How does a small protein hold on to a site that mixes greasy side chains with backbone groups in need of hydrogen bonds? It has to cover the first without leaving the second buried and unpaired. That is the problem posed here by a phosphoglycerate mutase from the Parcubacteria group. Every structure, and every gain, loss or lack of change, is a computed estimate rather than a measurement.

The target sequence is: MYPNVKEPHEDPRLDEADRGIWHTMTKEDIEKFMPWEIKRKNRVGLYRYRPFGGESWPQVELRIHSFLGTLARDYSGDRVLIVGHGNWFILFQRLIHHFSIKEAERRYHEAVLENTSITVYEEAAIGGKSRMVLNKKYDNFVPWKGLL

The starting binder is: GEEEMELVLDAVEEVLREFFSPDEAAIMRDYIKAQLRRSGGVNLDASFDDKVLIIVIPPSSSSSSSSSN

Predicted complex (target, then binder):
């Protein structure tokens, strides 16, 4: 009997935040050639700052919100594996947990997410609504920790 | 290196087997391996942008971990 395994999909709504010039230039290059960008980033703050050629966090959240709608409508009850990246996942968790902007920024600055970690969310009906509930055993769980 | 990547992937696959069948977990392992190769591997010092983060949403709580198929 062949099991039903869904084909991997690459969804642009899951792409890491586009950092524009901060992706293509070193910090030293930006300090030398575009010092006003560093001042603007500090003034505007991490959440609202939009790098030239890139995305602000609100723009990333709009596409995450769109993806969450698709997940709820088309994949409710299905088994799902999502592979994402750091800024994306901070914002994904901000939306699911309703974290404040300040908390999301704190979690970014404290680098709370580990490379190759596993986080499990379970679908539950709470108050008549479908919600994703964090499995506390698998919260940023690093299965190989101590082996390397 | 490749030895470290395989060790990490072995550990990840073991966790995935709590939620998916062995065949499903093996396919997911291969997909995760491909993503790690595109981003720079299992480096603990990887920039936040380059980290590969795995999110699992198993079926409703009435189902046990997926070891069947």
């Amino acid at each position: 009997m062949y099991p039903n395994v869904k084909e991997p999909h690459e969804d642009p709504r899951l792409d890491e935040a586009d950092r524009g010039i901060w992706h293509t230039m070193t910090k030293e290059d930006i300090e030398k050639f575009m010092p006003w960008e560093i001042k603007r980033k500090n003034r505007v703050g991490l959440y609202r700052y939009r790098p030239f050629g890139g995305e602000s966090w609100p723009q990333v959240e709009l596409r995450i919100h769109s993806f969450l709608g698709t997940l709820a409508r088309d994949y409710s009850g299905d088994r799902v594996l999502i592979v994402g990246h750091g800024n994306w996942f901070i914002l994904f968790q901000r939306l699911i947990h309703h974290f404040s902007i300040k908390e999301a920024e704190r979690r970014y600055h404290e680098a709370v997410l580990e490379n190759t970690s596993i986080t499990v969310y379970e679908e539950a009906a709470i108050g008549g609504k479908s919600r994703m509930v964090l499995n506390k055993k698998y919260d940023n769980f690093v299965p190989w920790k101590g082996l390397l | 290196g490749e030895e470290e990547m395989e060790l990490v992937l072995d550990a990840v696959e073991e966790v995935l087997r709590e939620f998916f069948s062995p065949d499903e977990a093996a396919i997911m392992r291969d997909y995760i391996k491909a993503q790690l190769r595109r981003s720079g591997g299992v480096n603990l010092d990887a920039s936040f942008d380059d980290k590969v983060l795995i999110i699992v949403i198993p079926p409703s709580s009435s189902s046990s971990s997926s070891s069947s198929n």

The binder lays two helices against the target and runs a strand, residues 52 to 58, between the target's segments around Ile82 and Thr119. Each variant is compared with the baseline, the best design so far.

What happens with L16D/F19M/Y31L/I55V? The binder's strand residue Ile55 lies against target Ile82, Phe89 and Tyr121. In its helices, Leu16 grazes target Leu81, Phe19 meets Val120 and Tyr138, and Tyr31 meets Pro8 and Val83. The variant is expected to reduce affinity. Val55 bonds to the backbone of target Thr119 and Tyr121 instead of Ile82, suggesting a slipped strand, which a new salt bridge from Asp16 to target Lys137 apparently cannot offset.

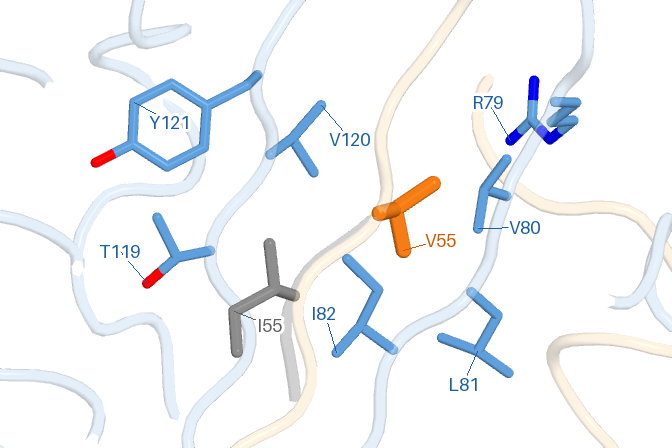
I55V is shown near target Ile82, Thr119 and Tyr121, with the old side chain gray, the new one orange and target residues blue. Only one of the repeated predictions is pictured each time, with dashes for its possible hydrogen bonds; the discussion ignores those that don't recur across predictions.

How does E24F/F48I/I54R/I57N fare? Binder Glu24 pairs with target Arg79, loop residue Phe48 nestles among target Ile90, Tyr108 and Leu113, and strand residues Ile54 and Ile57 touch target Ile118 and Val80, respectively. Expected affinity falls. The salt bridge disappears, Ile48 reaches only target Asn87 and Tyr108, and both strand positions switch backbone partners. Lost nonpolar packing is a plausible cause.

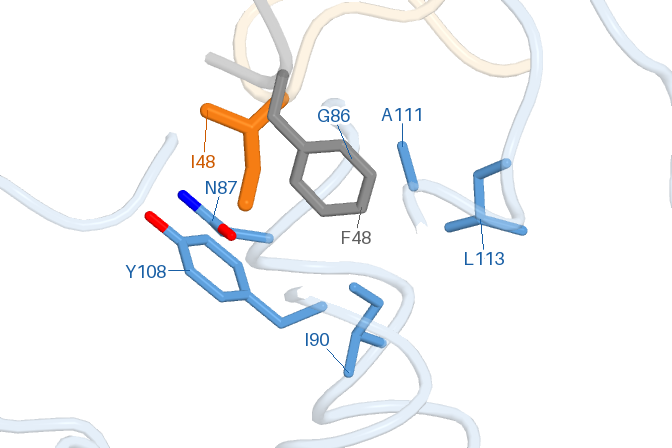
F48I appears among target Asn87, Ile90, Tyr108 and Leu113.

What about I32M/L53T? Ile32, in the binder's second helix, touches target Leu81, while strand residue Leu53 rests against target His85, Phe89 and Leu113. This pair is expected to reduce affinity. Thr53 hydrogen-bonds to target Ser117 but leaves His85, and the preceding binder loop loses bonds to target His85 and Gly86, perhaps outweighing the gain.

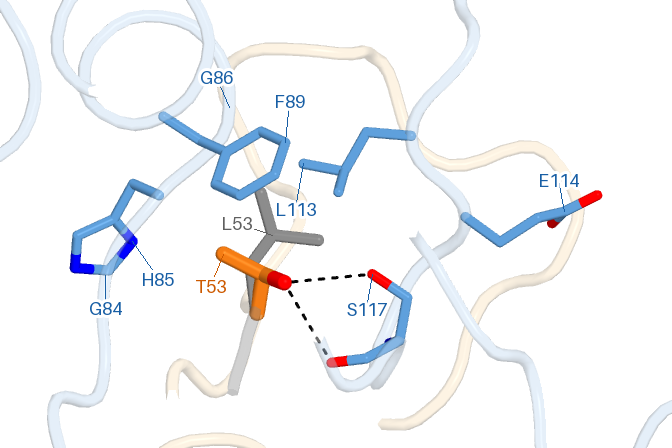
L53T is drawn with target His85, Phe89 and Ser117.

Where does E24D/I32P/K51P/L53R lead? It revisits the binder residues facing target Arg79, Leu81 and Phe89, and replaces loop residue Lys51, which bonds to the backbone of target Leu113. The prediction is reduced affinity. Arg53 bonds to target Glu114 and Ser117, but Pro51 cannot supply lysine's hydrogen bond. Pro32, lacking a backbone NH, may also strain its helix.

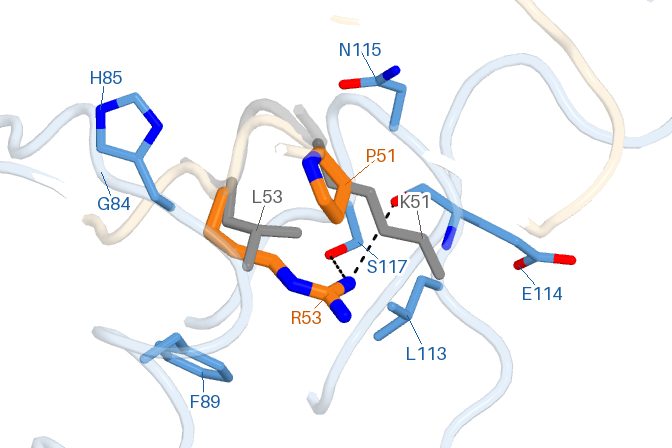
L53R and K51P sit beside target Leu113, Glu114 and Ser117.

What does V8L/E24L do? Val8, in the binder's first helix, contacts target Thr116 and Trp144, and Glu24 pairs with target Arg79. These substitutions are expected to reduce affinity. Leu8 keeps the same partners, whereas Leu24 merely brushes target Val5. The missing salt bridge is a likely cost, although crowding at position 8 is also possible.

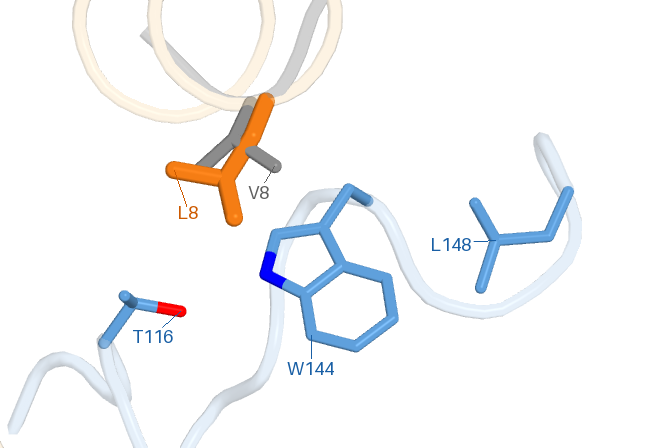
V8L is shown with target Thr116, Trp144 and Leu148.

How do the helices respond to F19L/I27Y/Y31W? Binder Phe19 covers target Val120 and Tyr138, Ile27 touches Val5, and Tyr31 meets Pro8 and Val83. Expected affinity is about unchanged, so the baseline stays. Leu19 makes little contact, while both new aromatic rings settle on target Pro8, possibly compensating.

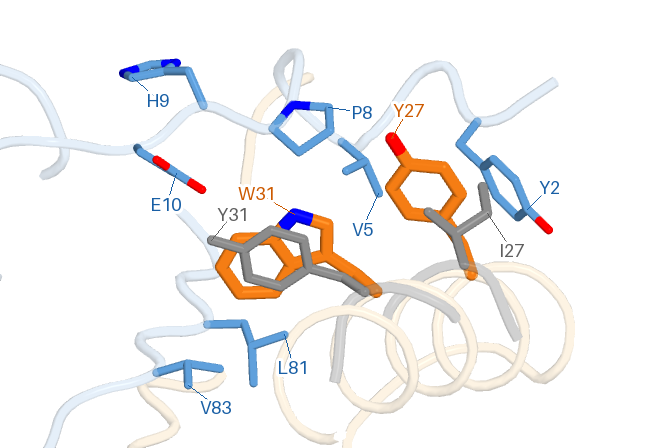
Y31W and I27Y appear near target Val5, Pro8 and Val83.

What follows from V12A/L16R? In the binder's first helix, Val12 contacts target Ile118 and Leu16 only skims target Leu81. The variant is expected to reduce affinity greatly. Ala12 scarcely reaches the target, Arg16 finds no lasting partner, and other helix contacts vanish. Shrinking one nonpolar residue and charging another may unsettle how the helices sit, though neither change is tested alone.

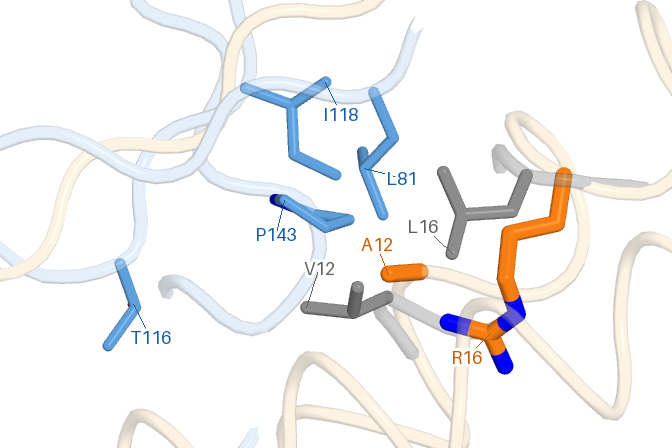
V12A and L16R are drawn with target Leu81, Ile118 and Pro143.

What should we expect of L16W/G41S/V42P/I57T? Binder Leu16 is near target Leu81, loop residues Gly41 and Val42 adjoin target Asn115, and Ile57 contacts target Val80 and Met132. Predicted affinity holds roughly level, and the variant is not kept. The binder shifts: Trp16 leans on target Leu81, Thr57 bonds to the backbone of target Tyr121 and Glu123, and the altered loop residues lose contact. Gains and losses may cancel.

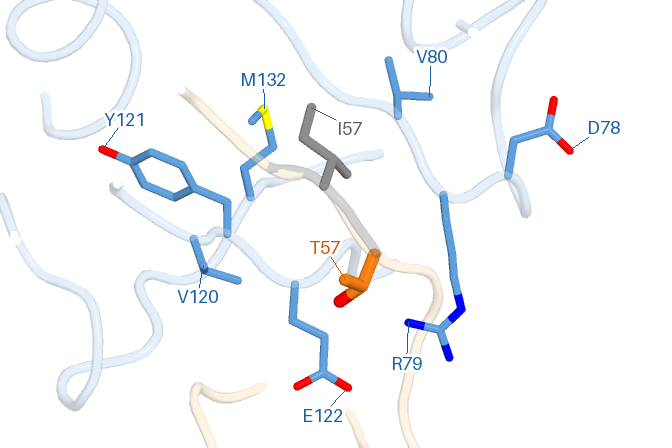
I57T is shown among target Val80, Tyr121 and Met132.

How does L44F/D49A/L53Q compare? In the binder's loop, Leu44 touches target Trp144 and Asp49 pairs with target Arg19; in its strand, Leu53 faces target His85, Phe89 and Leu113. This variant is expected to enhance affinity and becomes the baseline. Gln53 keeps those neighbors and hydrogen-bonds to target Ser117 and the Glu114 backbone. Phe44 adds target Leu148, while Ala49 gives up the salt bridge. Glutamine may suit this partly polar pocket, but Arg53 made similar bonds in a poorer variant, so the bonds alone guarantee nothing.

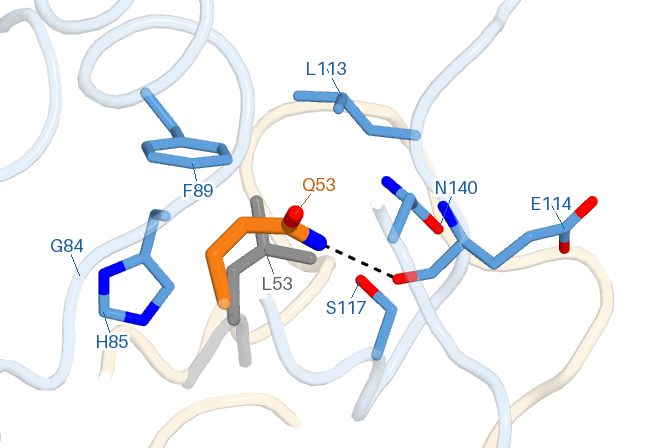
L53Q appears with target His85, Phe89, Glu114 and Ser117.

What comes of F44P/I54L? Binder Phe44 lies against target Trp144 and Leu148, and Ile54 against target Thr116 and Ile118. Little change in affinity is expected, and the baseline stands. Pro44 has no stable contact, while Leu54 keeps its backbone bonds and trades target Thr116 for Val83. The ring at position 44 seems dispensable here.

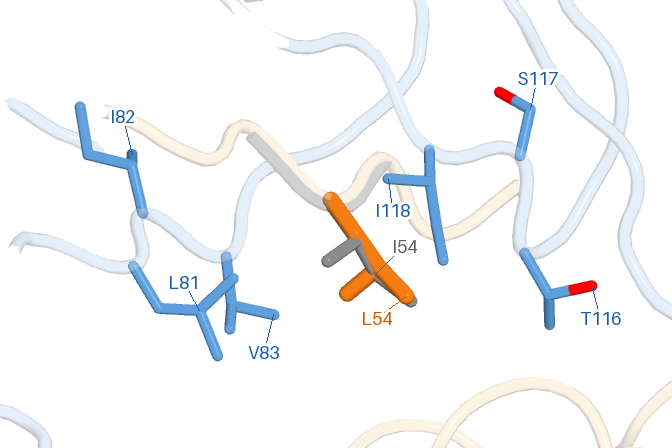
I54L is drawn near target Val83, Thr116 and Ile118.

And Y31L/V52Y? Binder Tyr31 contacts target Pro8 and Val83, and Val52 begins the strand with backbone bonds to target Asn115 and Thr116. Together the substitutions are expected to reduce affinity. Tyr52 keeps those bonds and reaches target Val83 and His85, but Leu31 loses Val83, and binder Phe48 loses its bond to target Gly86. The added bulk may displace the neighboring loop.

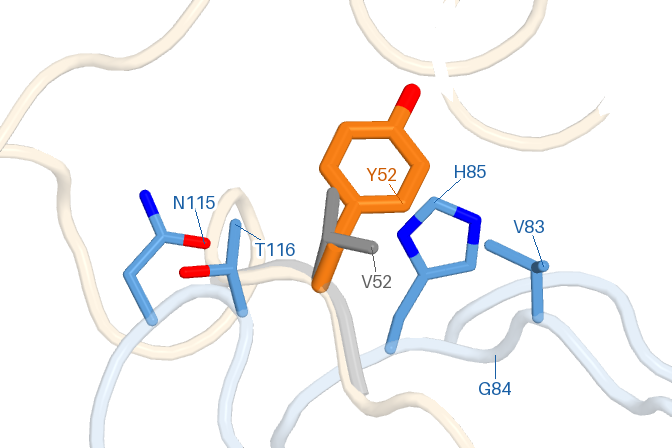
V52Y sits beside target Val83, His85 and Asn115.

What is the effect of I54L/S60R? Binder Ile54 meets target Thr116 and Ile118, and Ser60, just beyond the strand, meets target Gly77. The expected effect on affinity is roughly neutral, so neither is adopted. Leu54 adds target Val83, and Arg60 moves to target Glu123 and Ala124. Losses elsewhere, including binder Val12 leaving target Ile118, may balance these contacts.

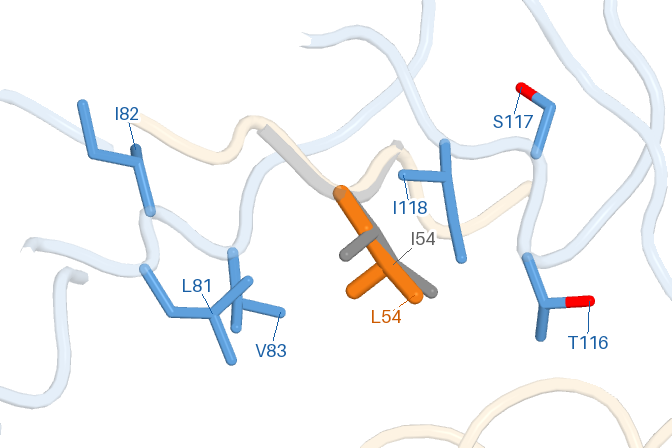
I54L is shown with target Val83, Thr116 and Ile118.

How about Q53K/I54L/S60A? Binder Gln53 bonds to target Glu114 and Ser117, while Ile54 and Ser60 have the contacts just described. Again affinity is expected to stay about the same, leaving the baseline in place. Lys53 bonds to target Ser117, Thr119 and Asn140, Leu54 reaches target Val83, and Ala60 touches little. Lysine may mimic glutamine by carrying a polar tip on a nonpolar stem.

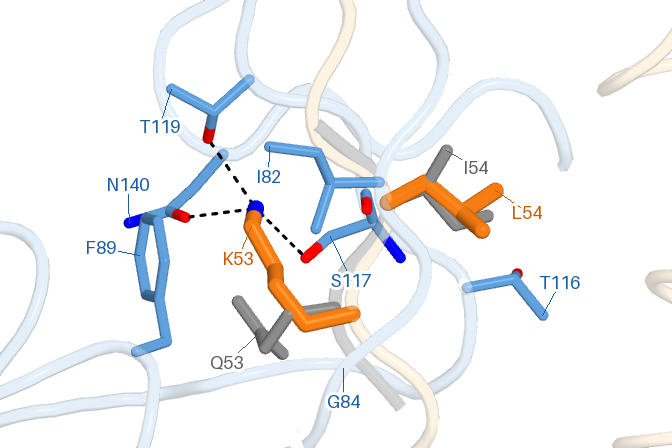
Q53K and I54L appear among target Phe89, Ser117, Thr119 and Asn140.

What happens with A49E/P58L? Binder Ala49 touches target Glu16, and Pro58 ends the strand against target Val120 and Glu122. The pair is expected to enhance affinity, and both are carried forward. Glu49 restores a salt bridge to target Arg19. Leu58 adds contact with target Arg79 and backbone bonds to Tyr121 and Glu123, plausibly helped by the NH that proline lacks. Either substitution, or both, could be responsible.

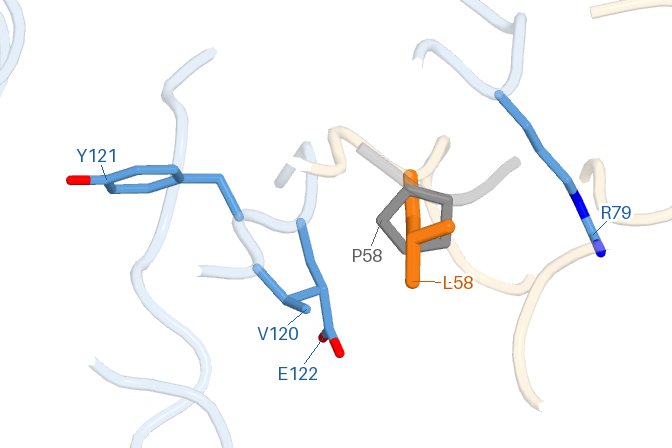
P58L is drawn with target Arg79, Val120, Tyr121 and Glu122.

How does the strand take I54L/I55G? Binder Ile54 faces target Thr116 and Ile118, while Ile55 faces target Ile82, Phe89 and Tyr121. No appreciable change in affinity is predicted, and the baseline remains. Gly55 loses the side-chain packing yet keeps its backbone bond to target Ile82, and Leu54 gains target Val83. Since the earlier Val55 variant changed backbone partners, strand alignment may matter more here than side-chain size.

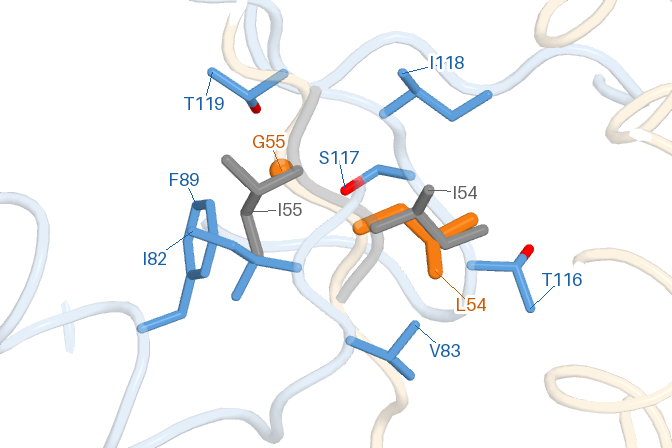
I54L and I55G are shown near target Ile82, Val83, Phe89 and Ile118.

Where does L7I/F44P/K51R/I54L take us? Binder Leu7 touches target Leu148, Phe44 touches Trp144, Lys51 bonds to the Leu113 backbone, and Ile54 meets Thr116 and Ile118. Enhanced affinity is expected, making this the baseline. Arg51 bonds to the backbones of target Ala111 and Leu113, Ile7 adds target Leu147, Leu54 reaches target Val83, and Pro44 makes only glancing contact. F44P/I54L was neutral on an earlier baseline, so arginine's branched hydrogen-bonding tip and Ile7 are the likelier contributors.

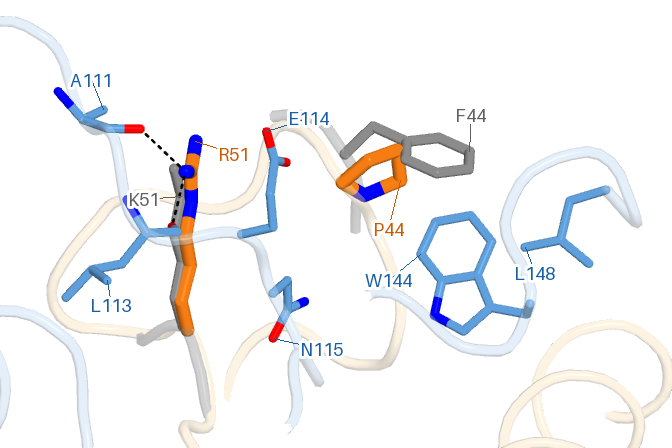
K51R and F44P appear with target Ala111, Leu113 and Trp144.

What does V8I/L16Y do to the first helix? Binder Val8 now contacts target Thr116, Trp144 and Leu148, and Leu16 rests on target Leu81. The variant is expected to reduce affinity. Both new residues keep the same partners, so their own contacts do not explain the result. Binder Phe20 loses target Val80 and Leu81, which hints at crowding.

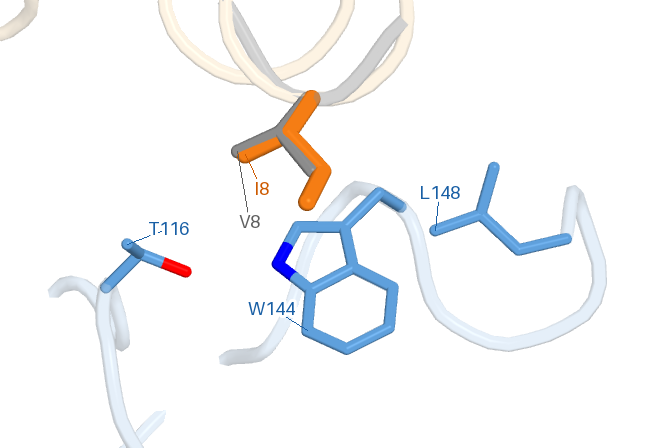
V8I is drawn beside target Thr116, Trp144 and Leu148.

What of I27T/R51G? Binder Ile27 lies against target Lys6 and Pro8, and Arg51 bonds to target Gly86, Ala111 and Leu113. Expected affinity drops. Thr27 loses its hold, Gly51 bonds only to target His85, and nearby binder residues Asn43 and Phe48 lose backbone bonds. Glycine probably loosens the loop, though the lost helix contact may also count.

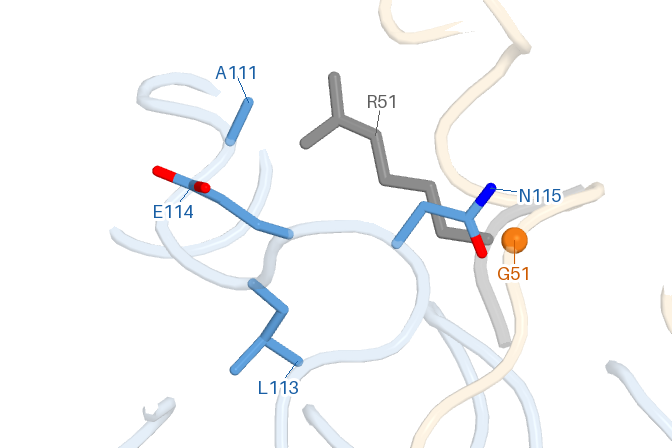
R51G is shown with target Ala111, Leu113 and Asn115.

How does Q35L/L36Y/R38L fare? In the binder's second helix, Leu36 contacts target Thr116, while Gln35 and Arg38 just reach target Glu10. Affinity is expected to remain similar, and the variant is set aside. Tyr36 still meets target Thr116, Leu35 grazes target Val83, and Leu38 has no consistent partner, suggesting a tolerant stretch of helix.

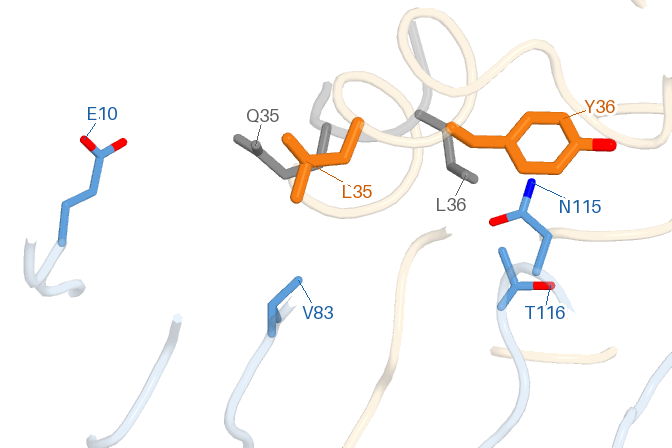
L36Y and Q35L appear near target Glu10, Val83 and Thr116.

The best design overall carries L7I/L44P/D49E/K51R/L53Q/I54L/P58L. Its interface is confidently modelled, and these substitutions together are expected to enhance affinity greatly over the start.

Its sequence is: GEEEMEIVLDAVEEVLREFFSPDEAAIMRDYIKAQLRRSGGVNPDASFEDRVQLIVILPSSSSSSSSSN

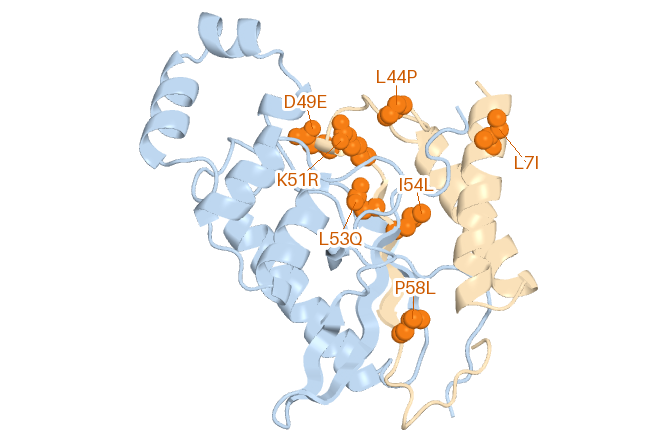
The final complex shows the target in pale blue and the binder in pale orange, with side chains that differ from the start as orange spheres.

So what does this target want? The predictions favor a binder strand, residues 52 to 58, that pairs with target backbone on both sides, with nonpolar residues at 54 and 57 and leucine rather than proline at 58. Position 53 accommodates glutamine or lysine, which lie against target Phe89 while bonding to Ser117. In the binder's loop, they favor aromatic Phe48, an acid at 49 facing target Arg19, and Arg51 donating hydrogen bonds to target backbone. Nonpolar residues at 7, 8, 12, 15 and 16 appear to keep the first helix seated.

The predictions disfavor V12A/L16R most strongly. Variants with larger residues at 8 or 52, glycine or proline at 51, or replacements at 24 or 32 also do worse, whereas positions 35, 36, 38, 44 and 60 appear forgiving. Because the substitutions come in groups, each of these single-position preferences remains an inference.